Client: How does a small helical binder hold a surface where oily side chains lie among charged and polar ones? That is the problem at this site on a PIN domain-containing protein from Petrotogaceae.

The target sequence is: MSNIVNFKNKSKKSTPIILDTNSIINNINNCKNLITTYNNVIIPFMCIEELEKLKTSPKTHYAAQKAIKFLEKFYKLNKIKFINSFPNLLPIEYQELNPDNLILSVCINYKKENPIFITSDKLLKIKAKALDINTYDINEIFIIY

The starting binder, with 63 residues and two helices, is: MSDLLSPEQRRRRLEWDRRRYARFLERFERDYAKYGKGGSPEARRWYEEMLAFFKEVIKKLLQ

Modelled complex:
């Protein structure tokens, strides 16, 4: 039952890797390794909107602030890109335009490229797997050089 | 193709996106007024840098 996956054996450097920003809060070092190893790391902008909400809460303020600064750093290094949502791609059972569905719409946009979705949100992981999207928790992966 | 929208559908999506991003920037500026303005010089600098960062990203997303 090992859920730790060697990511180099599961993906090419150009594989779209859609990174949910709760992963940064949960394992910033592994996110850094992912971002420095792959050249197609994509952040749904909806995730930034969610981080900003967390920044206004006393319990999550510091973690959210740190995650946003992390994203700015790697954006300026051209190691990540942001993308808008694609609500028109959502299946009828996912038509509510809530944050989870908008994030999933980015995964659907890349589906023909066999993307990998990285999220620590258990419900969102279940939804993504129901859409037949390869999905991992950031703590389930490692990168061997 | 990832974008099969008609010109009219594209225009409506851009309008919707513009409104969403305007609301986001408005919220962030309110947060700065509440948490950054009276804070340390580091806190003020953080908010100013992040506002510039978000504006740059949003500009690219709306292109």

Consultant: Covering nonpolar surface is generally favorable, but burying a polar group without a partner has a cost. Every structure and binding outcome here is computed, not measured.

Client: Is binding diminished in the variant with the binder substitutions F24K and L61E?

Consultant: Yes, predicted binding is greatly diminished. F24, in the first helix, lies against the target's F45, I48, E49 and E52. L61, in the second, meets the target's F45, F82 and I83. The variant has no reliable placement. Charges probably suit these partly oily surroundings poorly, though either substitution could be responsible.

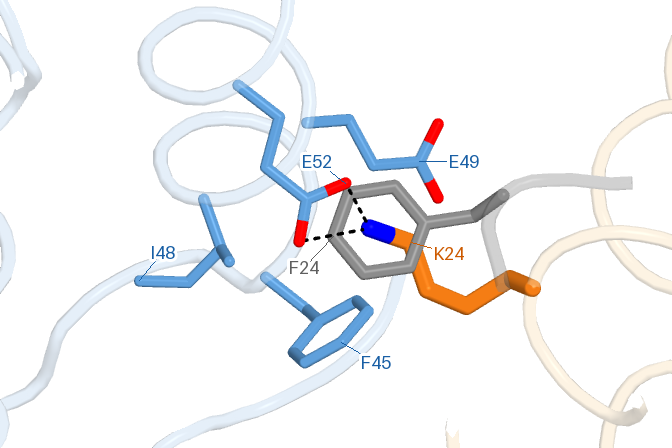
F24K beside target F45, I48, E49 and E52, with the old side chain gray, the new one orange and target residues blue. Throughout, dashed lines are the polar contacts of just the one model drawn; some don't hold up in repeat predictions, and the text doesn't count them.

Client: Does F53Y leave binding intact?

Consultant: No, it severely impairs modelled binding. F53, in the second helix, rests against the target's E72, Y75 and F82. Tyrosine adds only a hydroxyl, yet no dependable complex emerges. That group may lack room or a hydrogen-bonding partner.

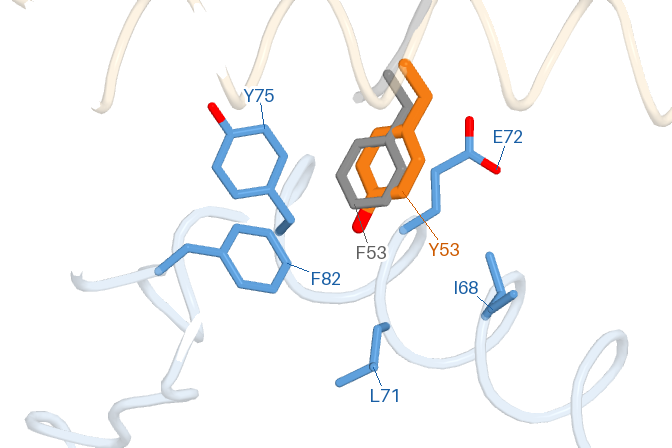
F53Y with target I68, L71, E72, Y75 and F82.

Client: Is it true that L5T with F24G would leave binding unaffected?

Consultant: No, it is expected to drop sharply. L5, in the binder's opening loop, touches the target's N88, while glycine removes the ring that covers target F45 and I48. The binder's position becomes uncertain. Lost packing and a floppier helix are plausible causes, but the substitutions are not separated.

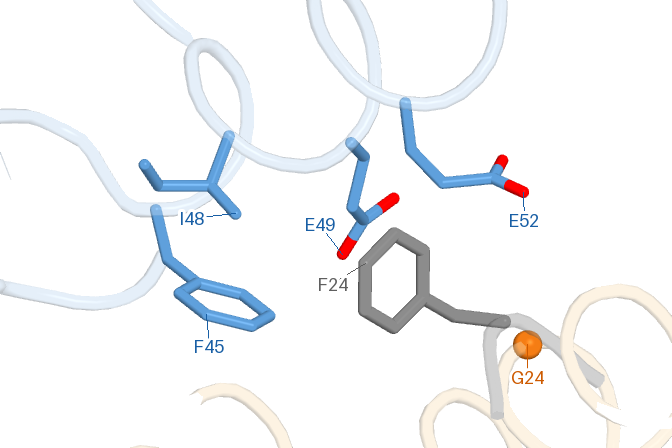
F24G with target F45, I48, E49 and E52.

Client: What's the effect of F24P with Y35H?

Consultant: Negative, and strongly so in the prediction. Y35, in the first helix, only grazes the target's T56. Proline both removes the F24 ring and tends to disrupt a helix, making it the likelier culprit. The pair yields no trustworthy arrangement in which to check.

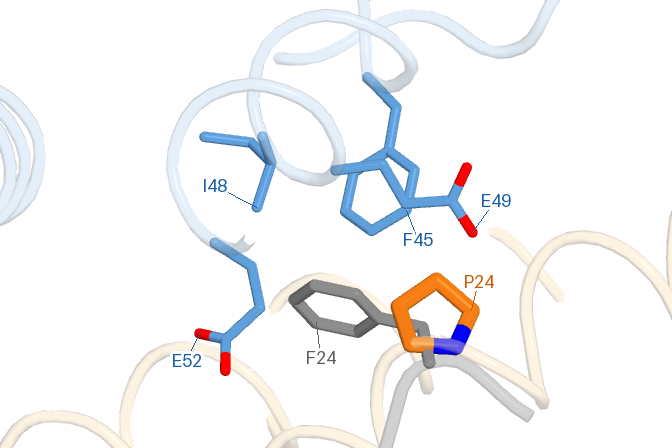
F24P with target F45, I48, E49 and E52.

Client: Is binding lower or higher after E56T?

Consultant: Neither; it is predicted to be essentially the same. Glutamate and threonine both just brush the target's Y75 from the second helix, so this charge seems to matter little. The starting design remains the current lead.

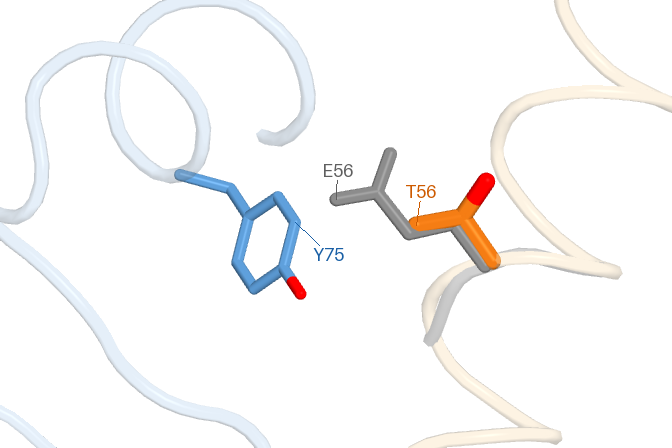
E56T with target Y75.

Client: Say whether Y35L with F54I raises binding.

Consultant: It doesn't; computed binding falls a long way. L35 loses the faint contact with target T56. F54, in the second helix, sits against the target's I48 and I68, whereas isoleucine merely skims target F45. Being hydrophobic may not suffice without the ring's reach, although Y35L could contribute.

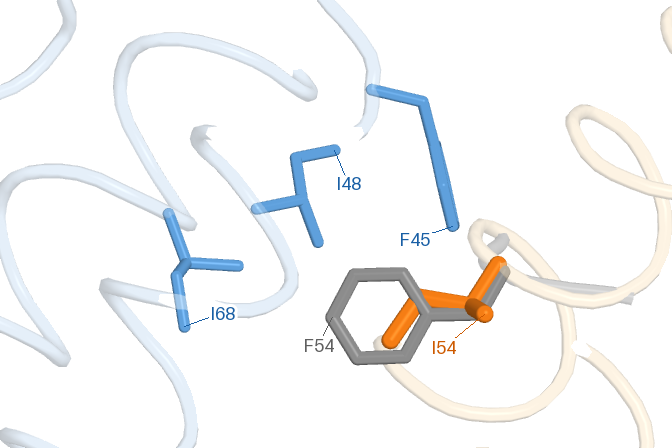
F54I with target F45, I48 and I68.

Client: Is binding diminished in the V57T variant?

Consultant: Yes, heavily, according to the prediction. V57, in the second helix, nestles among the target's F45, Y75 and F82. Threonine keeps Y75 and F82 but loses F45, while binder R20 gains packing against target E49. The two side chains are similar in shape, so the likely problem is a hydroxyl replacing a methyl among aromatic rings.

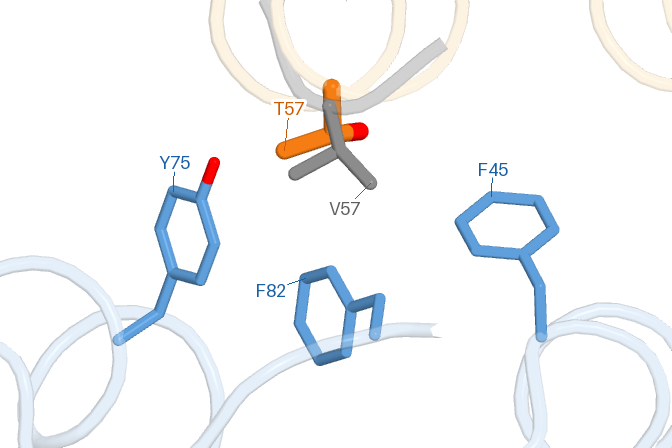
V57T with target F45, Y75 and F82.

Client: Does S2Y with F24E leave binding intact?

Consultant: No, predicted binding is badly impaired. S2, in the opening loop, has no lasting target contact to lose. Glutamate at 24 would replace the ring with a negative charge near the target's E49 and E52. Repulsion could add to lost packing, but the variant has no credible placement and S2Y is not examined alone.

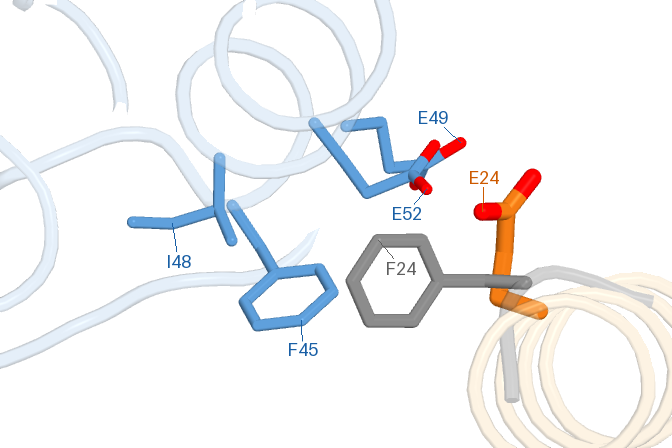
F24E, with the variant laid onto the earlier design's pose, beside target F45, I48, E49 and E52.

Client: Is it true that R13T with F24H would leave binding unaffected?

Consultant: No, it is expected to fall steeply. R13, in the first helix, hydrogen-bonds to the backbone of target S85 and leans on target F86. Histidine keeps a ring at 24, but a smaller, more polar one that may cover target F45 and I48 poorly. The complex is no longer well defined, and the blame cannot be divided.

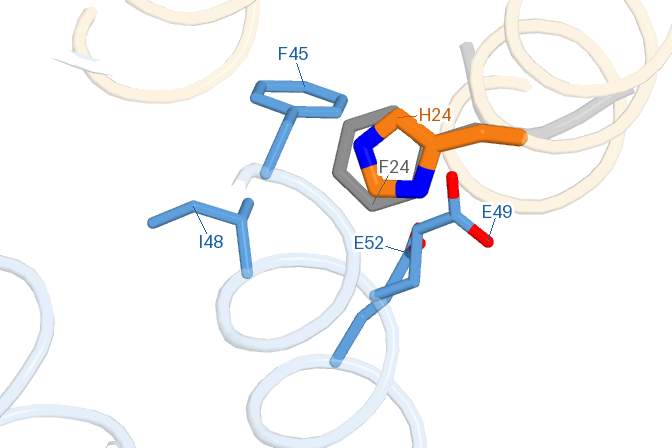
F24H with target F45, I48, E49 and E52.

Client: What's the effect of M50W?

Consultant: Negative, by a wide computed margin. M50, in the second helix, lies along the target's I68, K69 and E72. Tryptophan instead meets target K55, Q65 and I68, the patch occupied by binder W46. W46 loses K55 and I68, and binder Y47 loses its hydrogen bond to K55, though binder D31 gains contact with target T56. The bulky ring appears to crowd out its neighbors.

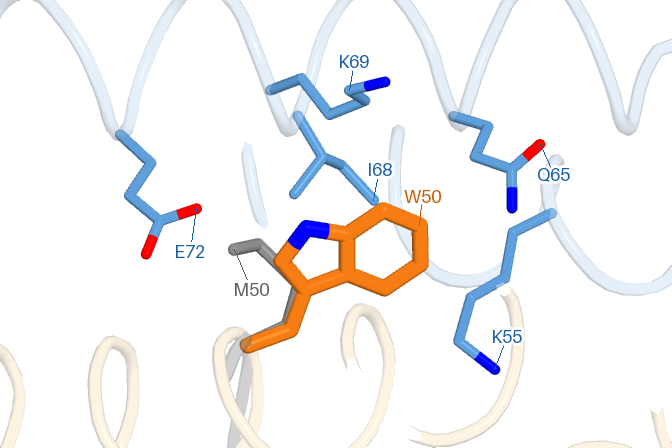
M50W with target K55, Q65, I68, K69 and E72.

Client: Is binding lower or higher after F53H?

Consultant: Much lower, as modelled, with no convincing docked structure. Like tyrosine, histidine brings polar atoms to where phenylalanine meets target Y75 and F82. Together, these results suggest a preference for a wholly nonpolar ring.

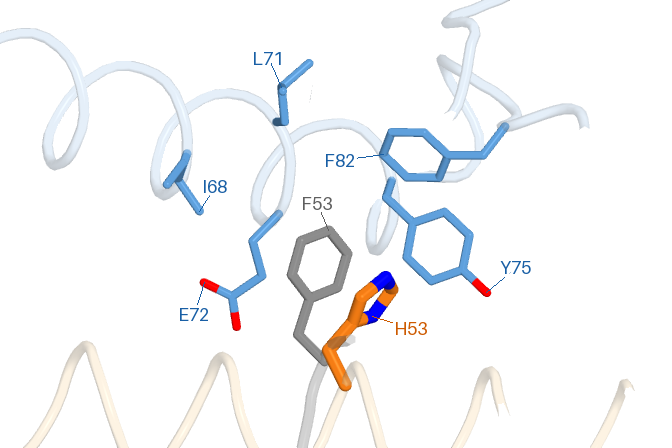
F53H, with the variant laid onto the earlier design's pose, beside target I68, L71, E72, Y75 and F82.

Client: Say whether F24S raises binding.

Consultant: It doesn't; it lowers predicted binding drastically and leaves the placement unresolved. This step isolates position 24. Serine is too small to cover the target's F45 and I48 or the carbon stems of E49 and E52. Losing that broad nonpolar cover could explain every replacement tried here.

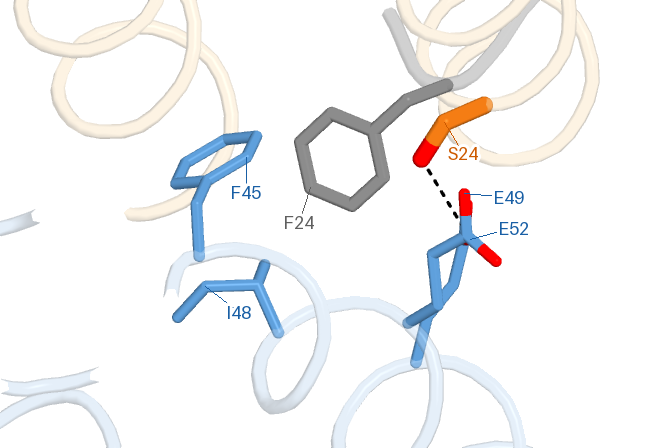
F24S with target F45, I48, E49 and E52.

Client: Is binding diminished in the variant with R12A and D17N?

Consultant: No, it is predicted to be enhanced, and this becomes the current lead. Both sit in the first helix, where position 12 has no stable target contact before or after. D17 hydrogen-bonds to the target's N84, whereas N17 rests against N84 and bonds to the backbone of target S85. Binder R13 gives up its own bond to S85, binder L4 and L5 gain target L89, and binder R20 gains target M46. An amide can donate a hydrogen bond, unlike a carboxylate, which may suit this loop. Still, the credit belongs to the pair.

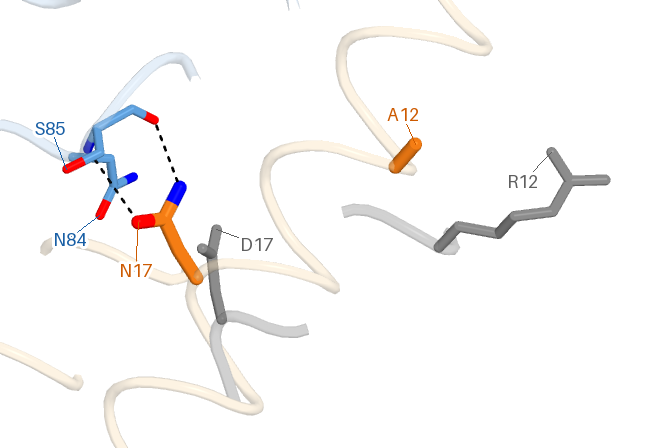
The D17N and R12A variant with target N84 and S85.

Client: Does adding F53W and L61F leave binding intact?

Consultant: No, modelled binding is far weaker than the current lead's. W53 retains the target's E72, Y75 and F82 and adds L71. F61 keeps target F45, F82 and N84 but loses I83 and a backbone hydrogen bond to N84. Elsewhere, binder S2 reaches target F86, and R13 bonds to the backbones of target N84 and S85. The larger rings may distort a close fit, though the contacts do not settle which is at fault.

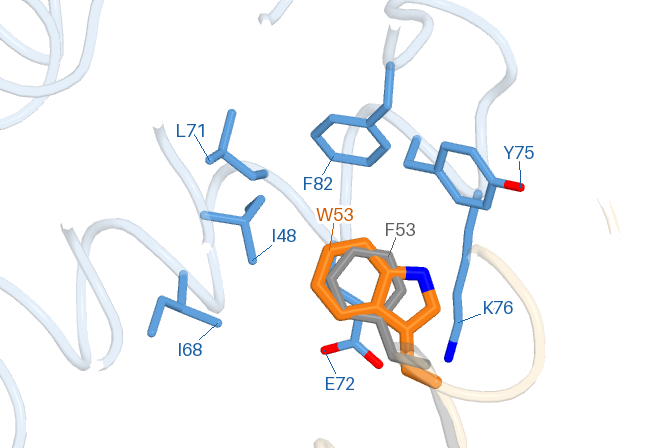
F53W with target I48, I68, L71, E72, Y75, K76 and F82.

Client: Is it true that R20W with Y21I would leave binding unaffected?

Consultant: No, it is expected to drop. In the first helix, W20 keeps contact with the target's M46 and E49 and adds F45, but cannot form arginine's salt bridge to E49. I21 still touches target N84 but loses tyrosine's hydrogen bond to it and its contact with F45. Binder L4 and L5 also leave target L89, amid other shifts near the chain's start. The lost polar pairings may outweigh the new packing.

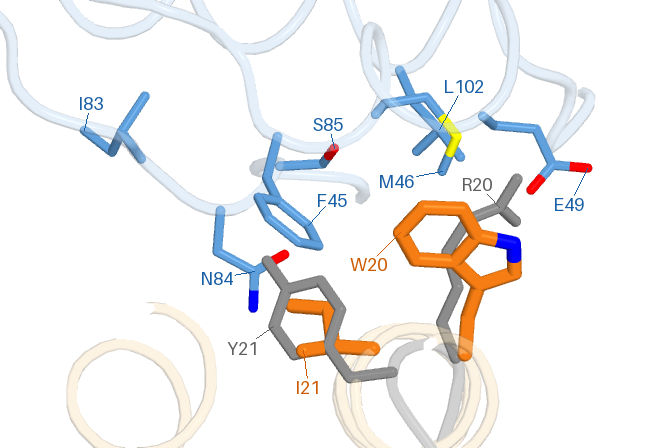
R20W and Y21I with target F45, M46, E49, N84, S85 and L102.

Client: What's the effect of I58W?

Consultant: Neutral, in the prediction, so it is not kept. I58, in the second helix, touches the target's F45. Tryptophan meets target N84 instead, and binder Y21 loses its hold on N84. Meanwhile, binder L5 trades target N88 for F86, S2 also reaches F86, and R13 bonds to the N84 backbone. Gains and losses seem to cancel.

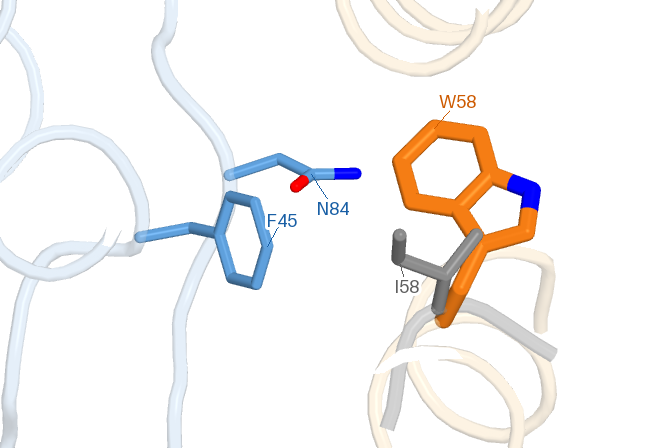
I58W with target F45 and N84.

Client: Is binding lower or higher after R13S?

Consultant: Higher, as computed, and this becomes the current lead. Arginine lies against the target's F86, while serine only lightly touches target S85, F86, P87 and N88. These contacts do not explain the gain. Perhaps a small side chain lets the helix settle beside that stretch more easily.

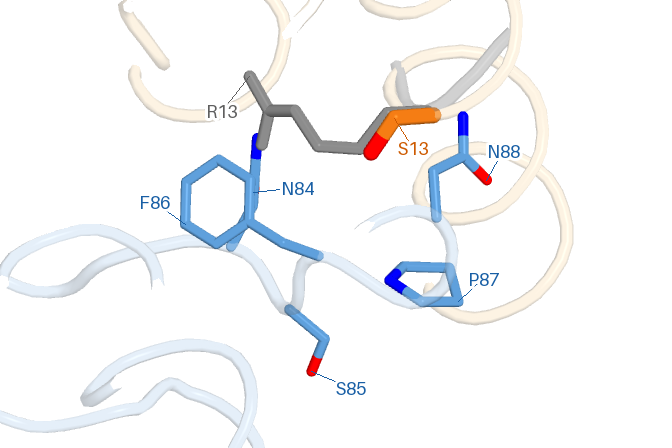
R13S with target N84, S85, F86, P87 and N88.

Client: Say whether F28V raises binding.

Consultant: It doesn't; predicted binding is flat, and F28 stays. Both side chains contact the target's E52 from the first helix, so a full ring appears unnecessary here.

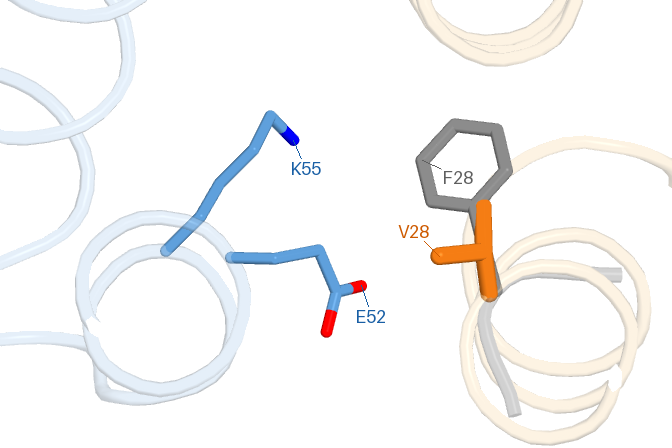
F28V with target E52 and K55.

Client: Which design comes out best overall?

Consultant: The one carrying R12A, R13S and D17N. It is predicted to bind far better than the start, with a confidently modelled interface.

Its sequence is: MSDLLSPEQRRASLEWNRRRYARFLERFERDYAKYGKGGSPEARRWYEEMLAFFKEVIKKLLQ

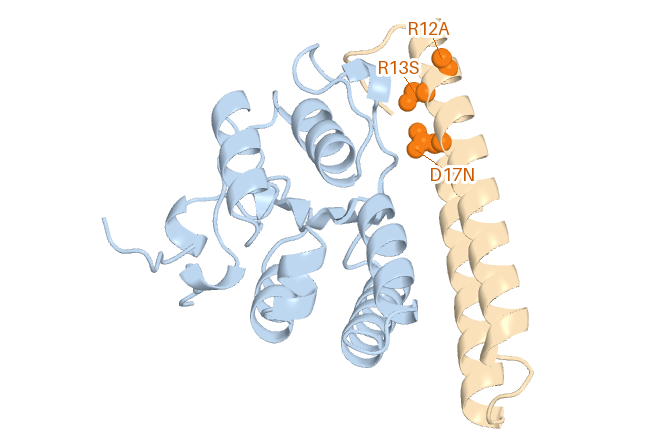
The whole final complex, with the target pale blue, the binder pale orange and side chains that differ from the start as orange spheres.

Client: So what does this target want from a binder?

Consultant: The predictions favor a closely fitted nonpolar core: binder F24 over target F45 and I48, F53 against Y75 and F82, V57 among the aromatic rings, and a slender M50 that leaves room for W46. They also support keeping binder F54 and L61, and the polar pairings of R20 with target E49 and Y21 with target N84, though that evidence comes from paired substitutions.

Beside the target's stretch from N84 to N88, they favor a small serine at binder position 13 and asparagine at 17, the latter tried only alongside alanine at 12. Positions 28, 56 and 58 tolerate the replacements tried. The predictions argue against small or polar side chains at 24, polar groups at 53 or 57, and tryptophan's bulk at 50.